Side-chain swaps in a minibinder against chorismate lyase

The target was chorismate lyase from Nitrospirota, possibly a single domain of it.

Target sequence: MENEWLTKEAFWEDCRRNPIDPLLRLLLTSDGTLIRHLESLFLASVKVTIQDQREILIDEEHASRIGIPAGEKGIQRKVWLSAGGGRKVFAVSIFPLSGLKPDFHQEVLLGQKPIGRIIEAQQLPTRRDRLEITRLALPQVAEALGLQPRELFWARRYRLNISDQVSGVIFEAFSPSLFSSSSFSP

Starting binder: MTEEEKLKEVLKKVFENAKEQAKTPEDREILVDALRYLQKEGFISKEFGDLLIALIESDKPVTDEDVDAIVEQAKKNPNDMTILKGAAKLKLRQ

Predicted starting complex, target first:
């Protein structure tokens, strides 16, 4: 089954035909900072674990989404957001190295803080757009969560514009544990 | 027991745990900042966020009256109720 990314509008229309858990719809379609949503849901701080950070050459798909030439150098960062004693979100960010403000660049290279917290600490204005939503198999993520390799994850991606000077791609995949059925449904 | 009574029982435990997790000033600030962010951006009502923040910042134990007030406020705003039920669902999975 090929990944088909739905725009926010197409996803909303699909939800009218096939209703989903309201919490899932909120998290998938929010313009807001995901960490803050998770902290409010668990009423506890979210732990961020950096799985990997490395310099990459940005491929054509990601370059197209942020409006730069393919093959430019960038930073890819993979993190887990954990709450309630477990991993809840797997996130990948990709930013070009060119155009990063010096203070932001230094914090990213230090690799000690999630990008969203660097943005908040430096009070950098941001704008999120090109939100798309899908379900896809992520075998390595499934393995990390103790799930079958063919487990389908709800995921979203969007462009994060920082200070109108640089844009990155953000990808977020949500653990199924956030959305299982409960006695409190509608 | 009614659905609402079940929800309130779980929520009391959610709020008690939240206060235990927010004992240090640093942890409390993180949680309050998250709630203030959601209020400012319109993801929850101002009234709902204020009730939760007051509960977290208080040194008093969680009371049934606290839970009742929060649930009654959530009935007025679908987004507040979504967050509240979400928190309860996640607690039950622990």
């Amino acid at each position: 089954m090929e990944n088909e990314w739905l725009t926010k509008e197409a996803f909303w229309e699909d939800c009218r035909r096939n209703p989903i858990d309201p919490l899932l719809r909120l998290l998938l379609t929010s313009d807001g900072t995901l960490i803050r949503h998770l902290e409010s849901l668990f009423l506890a701080s979210v732990k961020v674990t950096i799985q990997d950070q490395r310099e990459i050459l940005i491929d054509e798909e990601h370059a197209s989404r942020i409006g730069i030439p393919a093959g430019e150098k960038g930073i890819q960062r993979k993190v887990w957001l954990s709450a309630g004693g477990g991993r809840k979100v797997f996130a990948v960010s990709i930013f070009p190295l060119s155009g990063l403000k010096p203070d932001f660049h230094q914090e990213v290279l230090l690799g000690q803080k999630p990008i969203g917290r660097i943005i908040e600490a430096q009070q950098l204005p941001t704008r999120r757009d090109r939100l798309e939503i899908t379900r896809l198999a992520l075998p390595q993520v499934a393995e990390a969560l103790g799930l079958q390799p063919r487990e389908l994850f709800w995921a979203r991606r969007y462009r994060l514009n920082i200070s109108d000077q640089v844009s990155g791609v953000i990808f977020e995949a949500f653990s199924p544990s956030l959305f299982s059925s409960s006695s409190f449904s509608p | 027991m009614t659905e609402e009574e079940k929800l309130k029982e779980v929520l009391k435990k959610v709020f008690e745990n939240a206060k235990e997790q927010a004992k240090t000033p640093e942890d409390r600030e993180i949680l309050v900042d998250a709630l203030r962010y959601l209020q400012k951006e319109g993801f929850i009502s101002k009234e709902f966020g204020d009730l939760l923040i007051a509960l977290i910042e208080s040194d008093k134990p969680v009371t049934d009256e606290d839970v009742d007030a929060i649930v009654e406020q959530a009935k007025k705003n679908p987004n507040d109720m979504t967050i509240l039920k979400g928190a309860a669902k996640l607690k039950l999975r622990q």

All structures and outcomes here were predicted by a model rather than measured, and real binding may differ.

Trial 1. The swap p.Ala18Val enlarged a residue in binder helix 1 that rested against target Leu43. Scored against the target, the variant showed a predicted loss in affinity. It could not be placed on the target with confidence, perhaps because a branched side chain needed more room than this spot offered.

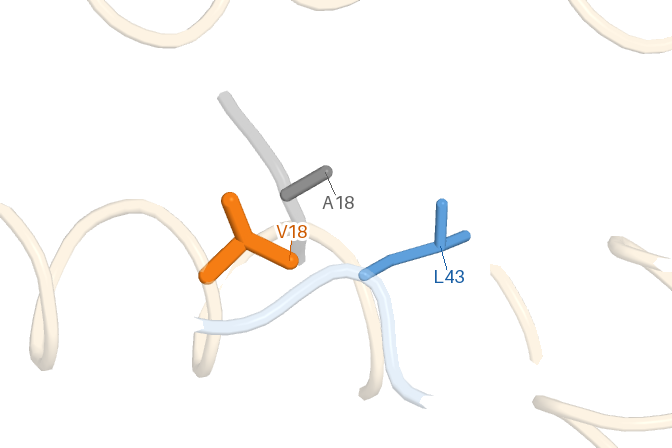
The p.Ala18Val swap beside target Leu43, with the old side chain in gray, the new one in orange and the target in blue. Here and below, any dashes link polar atoms that lie close in one sampled model; the discussion ignores those that don't recur across predictions.

Trial 2. The swap p.Phe43Asp replaced a binder loop residue that lay against target Ser30, Gly32 and His37. Following it, the binder was predicted to bind far more tightly, and it became the current lead. Asp43 hydrogen-bonded to target Ser30 and His37, and binder Thr82 gained contact with target Leu23. A small carboxylate probably suited this polar patch better than a phenyl ring.

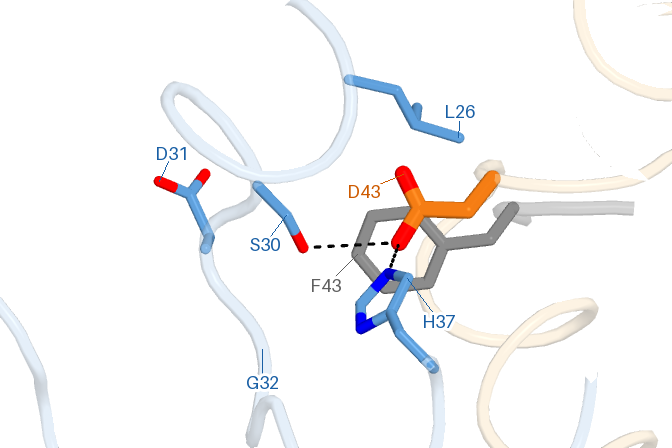
The p.Phe43Asp swap with target Ser30, Gly32 and His37.

Trial 3. In p.Glu41Gln + p.Asp43Tyr, the old helix 2 glutamate had only grazed target Asp31 and Gly32, while the aspartate had bonded to target Ser30 and His37. The pair was expected to leave the binder much less able to bind. Gln41 found no lasting partner. Tyr43 reached target Leu26 and hydrogen-bonded to Ser30 and the backbone of Asp31 and Gly32, but binder Ile30 and Leu31 lost target Glu39 and Ala44, respectively. The ring may have made its contacts by displacing helix 2, though neither swap was tested alone.

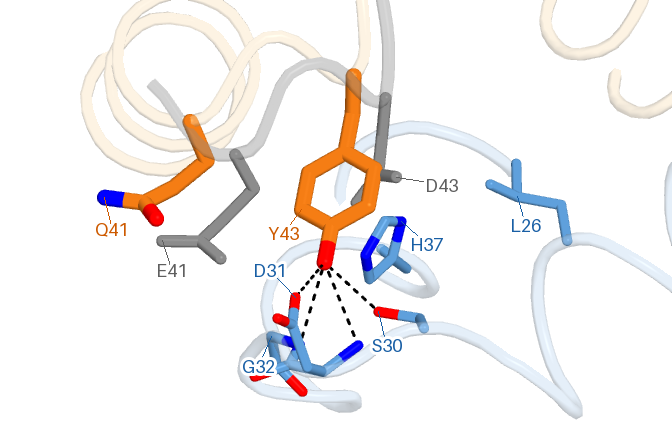
The p.Glu41Gln + p.Asp43Tyr swaps with target Leu26, Ser30, Asp31, Gly32 and His37.

Trial 4. The swap p.Gln21His changed a helix 1 residue with no consistent target contact in the current lead. The variant showed a computed gain in affinity and was carried forward. His21 settled against target Ala44, suggesting that a flat ring covered the small methyl group more steadily than flexible glutamine did. Binder Arg93 also gained contact with target Ser177.

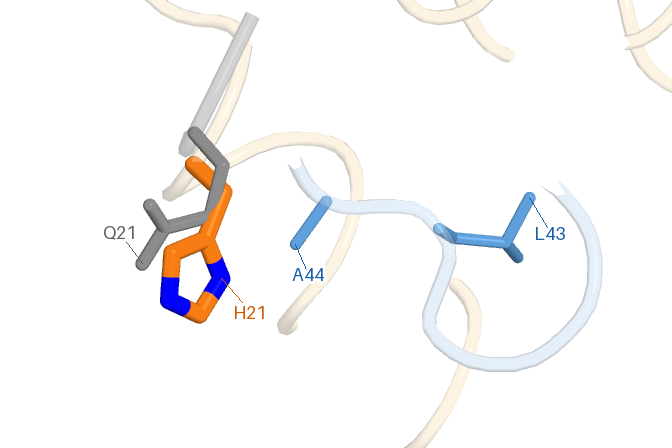
The p.Gln21His swap with target Leu43 and Ala44.

Trial 5. The pair p.Asp43Gly + p.Gln94Tyr replaced the aspartate bonded to target His37 and the binder's terminal glutamine, which brushed target Phe42 and Gly84. Following these swaps, the binder was predicted to bind far less tightly than the current lead. No reliable bound arrangement emerged. Glycine may have loosened the loop, but its effect could not be separated from that of the tyrosine.

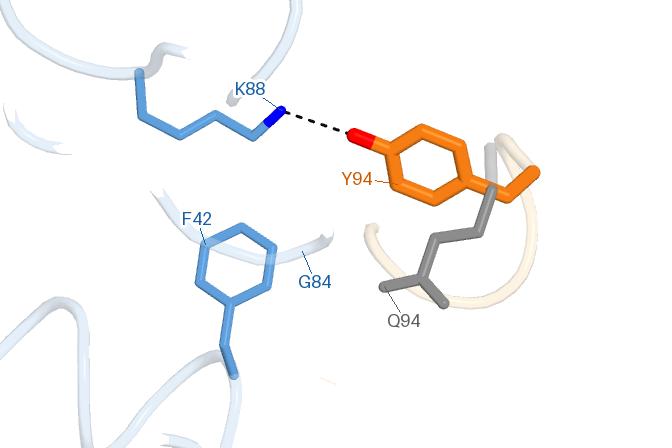
The p.Gln94Tyr swap with target Phe42, Gly84 and Lys88.

Trial 6. The swap p.Tyr37Phe took the hydroxyl from a helix 2 residue that lay on target Gly32 and Arg36 and hydrogen-bonded to the Thr33 backbone. The variant was expected to be much less able to bind. The ring still met target Gly32, Thr33 and Arg36, but the hydrogen bond was gone. Binder Ala34 lost target Glu39, while binder Leu38 picked up target Ser40. The hydroxyl probably helped hold helix 2 in position.

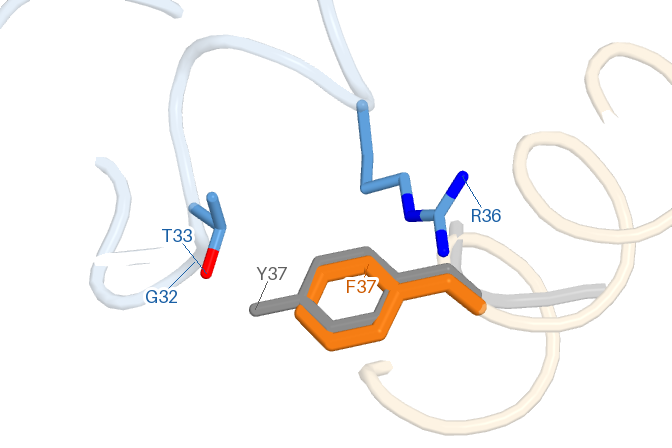
The p.Tyr37Phe swap with target Gly32, Thr33 and Arg36.

Trial 7. The pair p.Asp43Asn + p.Lys89Arg altered the loop partner of target His37 and a helix 5 lysine that skimmed target Asp21 and Ser180. Scored against the target, it gave a large predicted loss in affinity. Asn43 kept the hydrogen bond, and Arg89 formed a salt bridge with target Asp21, bonded to the Leu178 backbone and touched Phe179. These contacts did not explain the loss; removal of the negative charge at binder position 43 was one possible cause.

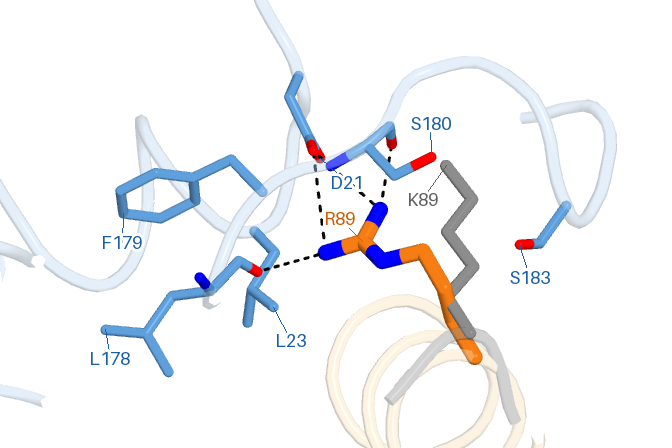
The p.Lys89Arg swap with target Asp21, Leu178, Phe179 and Ser180.

Trial 8. The swap p.Leu38Ala shortened a helix 2 side chain seated against target Arg36 and His37. Following it, the binder was expected to bind far less tightly. The model found no dependable placement for the complex. Leucine likely filled a space at the interface that a methyl group could not.

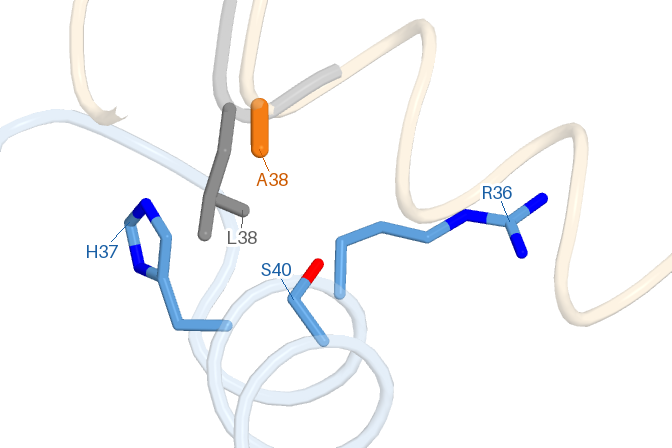
The p.Leu38Ala swap with target Arg36, His37 and Ser40.

Trial 9. In p.Asp43Met + p.Arg93Lys, the aspartate had bonded to target His37, and the helix 5 arginine had touched target Ser177 and Ser180, bonding to the Ser177 backbone. The pair was predicted to leave the binder much less able to bind. Met43 touched His37 without a hydrogen bond, while Lys93 kept the backbone bond and added one to Ser180. Binder Ile30 and Ala34 both lost target Glu39. A nonpolar residue may again have fitted the loop site poorly, although the lysine could have contributed.

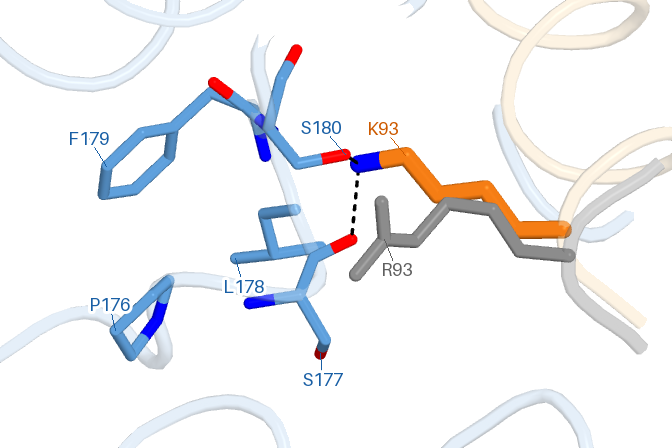
The p.Arg93Lys swap with target Ser177 and Ser180.

Trial 10. The pair p.Leu35His + p.Ile83Leu changed a helix 2 leucine that scarcely reached target Ser40 and a helix 5 isoleucine lying on target Leu26 and Leu41. The variant showed a modelled gain in affinity and became the current lead. His35 hydrogen-bonded to Ser40, and Leu83 retained the hydrophobic contacts. Binder Asp27 gained a hydrogen bond to target Ser45, while binder Asp43 lost its bond to target His37. The new bonds to the serines were a plausible reason, but neither swap could be credited alone.

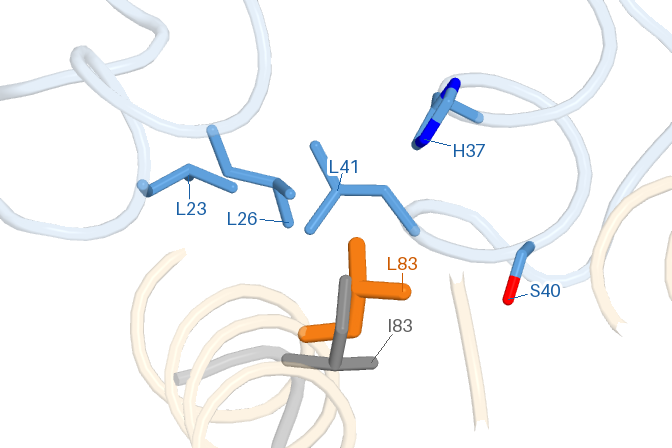
The p.Ile83Leu swap with target Leu23, Leu26 and Leu41.

Trial 11. The swap p.Glu3Gln neutralized a helix 1 residue in glancing contact with target Phe184. Following it, the binder was predicted to bind about as tightly as the current lead, which was retained. Gln3 only brushed target Phe184 and Ser185, so the position was probably too peripheral for its charge to matter.

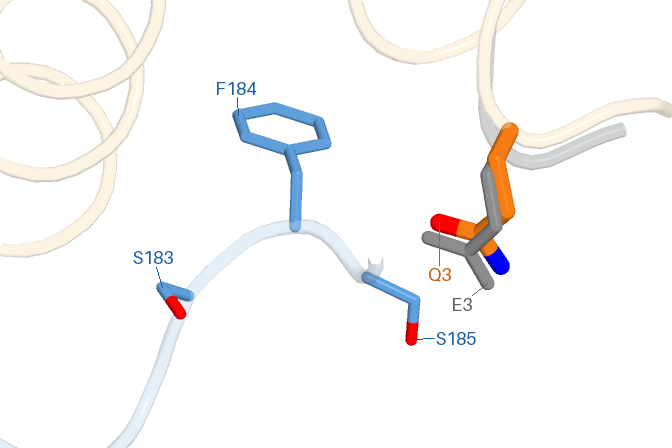
The p.Glu3Gln swap with target Ser183, Phe184 and Ser185.

Trial 12. In p.Leu7Met + p.Asp33Asn, the helix 1 leucine had rested on target Phe184, and the helix 2 aspartate had grazed target Arg36. The variant was expected to be about as able to bind as the current lead and was not kept. Met7 and Asn33 reproduced the old contacts, suggesting that either hydrophobic side chain could cover the target's ring.

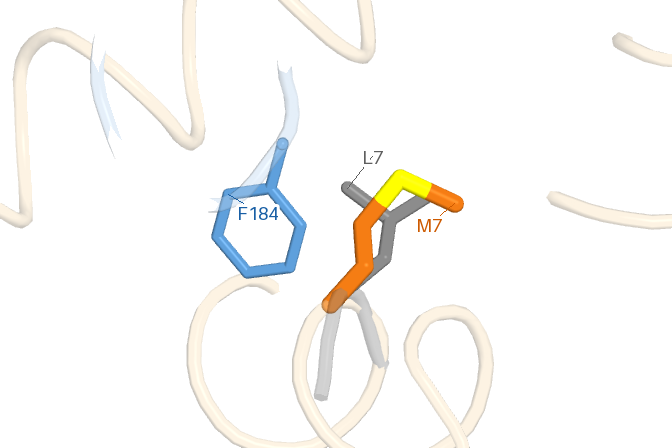
The p.Leu7Met swap with target Phe184.

Trial 13. The swap p.Lys89Ile replaced a helix 5 residue that now lay along target Ser182 and Phe184. Scored against the target, it gave essentially no change in predicted affinity and was set aside. Ile89 kept the same partners, so lysine had probably contributed through its hydrocarbon stem. Elsewhere, binder Glu3 and Asp43 gained hydrogen bonds to the target's Ser185 backbone and His37, respectively, while binder Asp27 lost its bond to target Ser45.

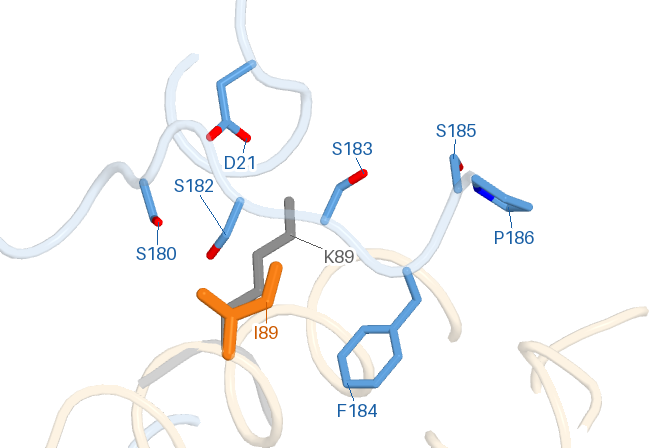
The p.Lys89Ile swap with target Asp21, Ser182 and Phe184.

Trial 14. The pair p.Asp33Arg + p.Asn79Asp changed residues in helices 2 and 5 that lightly touched target Arg36 and Leu26, respectively. Following these swaps, the binder was predicted to bind less tightly. Arg33 formed a salt bridge with target Glu120, Asp79 stayed at the edge of Leu26, and binder Asp27 lost its bond to target Ser45. A positive charge near the target's arginine, or a carboxylate beside its leucine, may have outweighed the bridge.

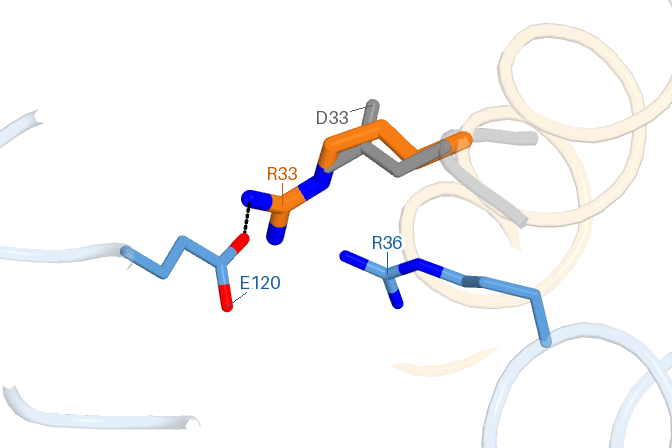
The p.Asp33Arg swap with target Arg36 and Glu120.

Trial 15. The pair p.Leu83Gly + p.Ala88Val fell in helix 5, where the leucine covered target Leu26 and Leu41 and the alanine just reached target Phe184. It was expected to leave the binder less able to bind. Gly83 only grazed Leu41, and Val88 had no stable partner. Binder His21, Asp27 and Leu92 also lost contacts. Uncovering the target's leucines and putting glycine in a helix were likely costs, though valine may have added to them.

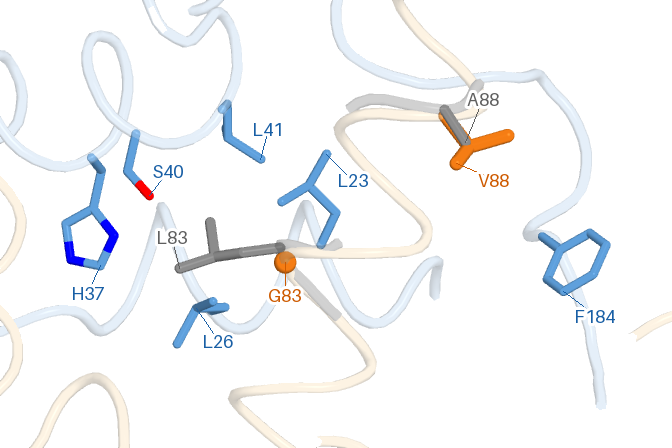
The p.Leu83Gly + p.Ala88Val swaps with target Leu26, Leu41 and Phe184.

Trial 16. The swap p.Asp33Glu lengthened the helix 2 acid at the fringe of target Arg36. The variant showed no real change in computed affinity, and the current lead stood. Glu33 formed a salt bridge with Arg36, and binder Asp43 regained its hydrogen bond to target His37. The bridge may only have repaid the cost of shedding water and ordering flexible side chains.

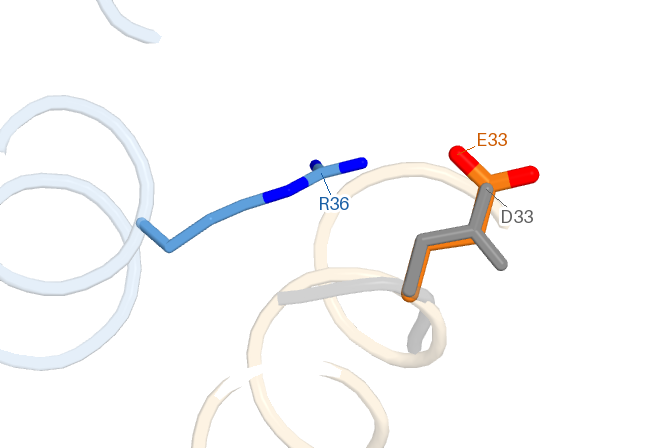
The p.Asp33Glu swap with target Arg36.

Trial 17. The pair p.Leu38Tyr + p.Leu83Ile replaced the binder leucines that met target Arg36 and His37, and target Leu26 and Leu41, respectively. Following these swaps, the binder was predicted to bind far less tightly. Its position on the target became uncertain. Because earlier leads had accommodated Ile83, crowding by tyrosine was the likelier cause, though it was not isolated.

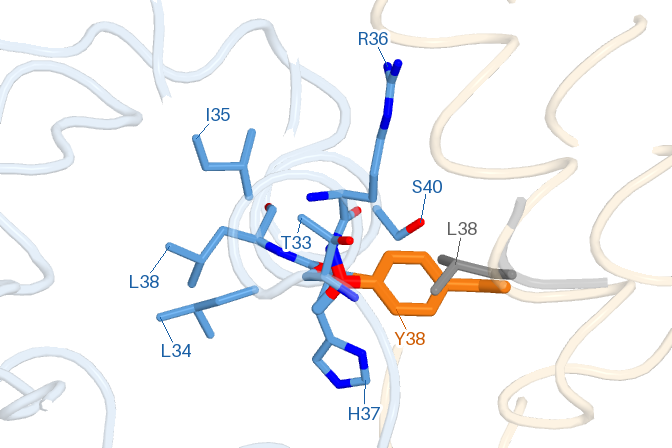
The p.Leu38Tyr swap with target Thr33, Arg36, His37 and Ser40.

Trial 18. The swap p.Leu38Met exchanged the helix 2 leucine against target Arg36 and His37 for an unbranched side chain. The variant was expected to be less able to bind than the current lead. Met38 kept those partners and added target Ser40, so the contacts did not account for the loss. Leucine's more compact, less flexible shape may have fitted better.

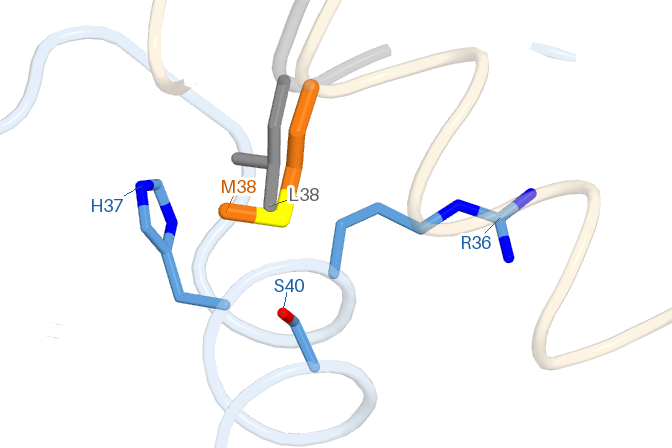
The p.Leu38Met swap with target Arg36, His37 and Ser40.

The best design overall came from trial 10 and carried p.Gln21His + p.Leu35His + p.Phe43Asp + p.Ile83Leu. It was predicted to bind far better than the starting binder, with a confidently modelled interface.

Final binder: MTEEEKLKEVLKKVFENAKEHAKTPEDREILVDAHRYLQKEGDISKEFGDLLIALIESDKPVTDEDVDAIVEQAKKNPNDMTLLKGAAKLKLRQ

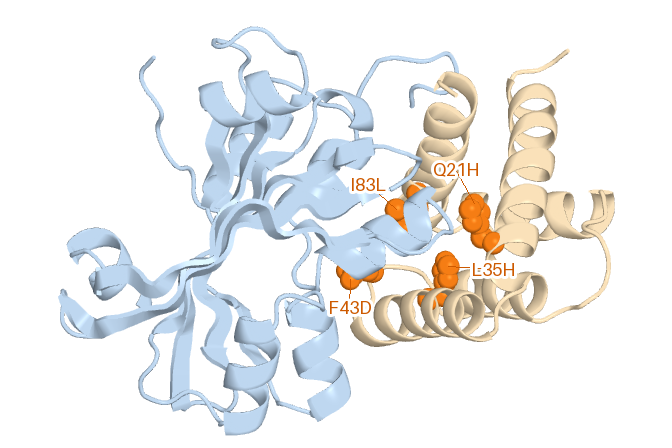
The final complex, with the target in pale blue, the binder in pale orange and side chains that differ from the start as orange spheres.

The predictions favored a close fit of binder helix 2 and the following loop to the target stretch from Ser30 to Ser40. That meant Tyr37 with its hydroxyl bonded to target Thr33, leucine at position 38 against target Arg36 and His37, and aspartate at position 43 beside target His37. The aspartate's hydrogen bond came and went, so its size and charge may have mattered more. They also favored His21 over target Ala44 and, as a pair, His35 at target Ser40 with Leu83 on target Leu26 and Leu41. Around target Phe184, binder positions 7 and 89 tolerated other side chains with ample hydrocarbon surface.

The predictions argued against valine at binder position 18, removing the Tyr37 hydroxyl, and shrinking or reshaping Leu38. Every pair that replaced Asp43 fared much worse, and the pair that stripped the side chain from position 83 also lost ground. No variant that added a salt bridge improved predicted binding, so an extra contact alone was a poor reason to keep a swap.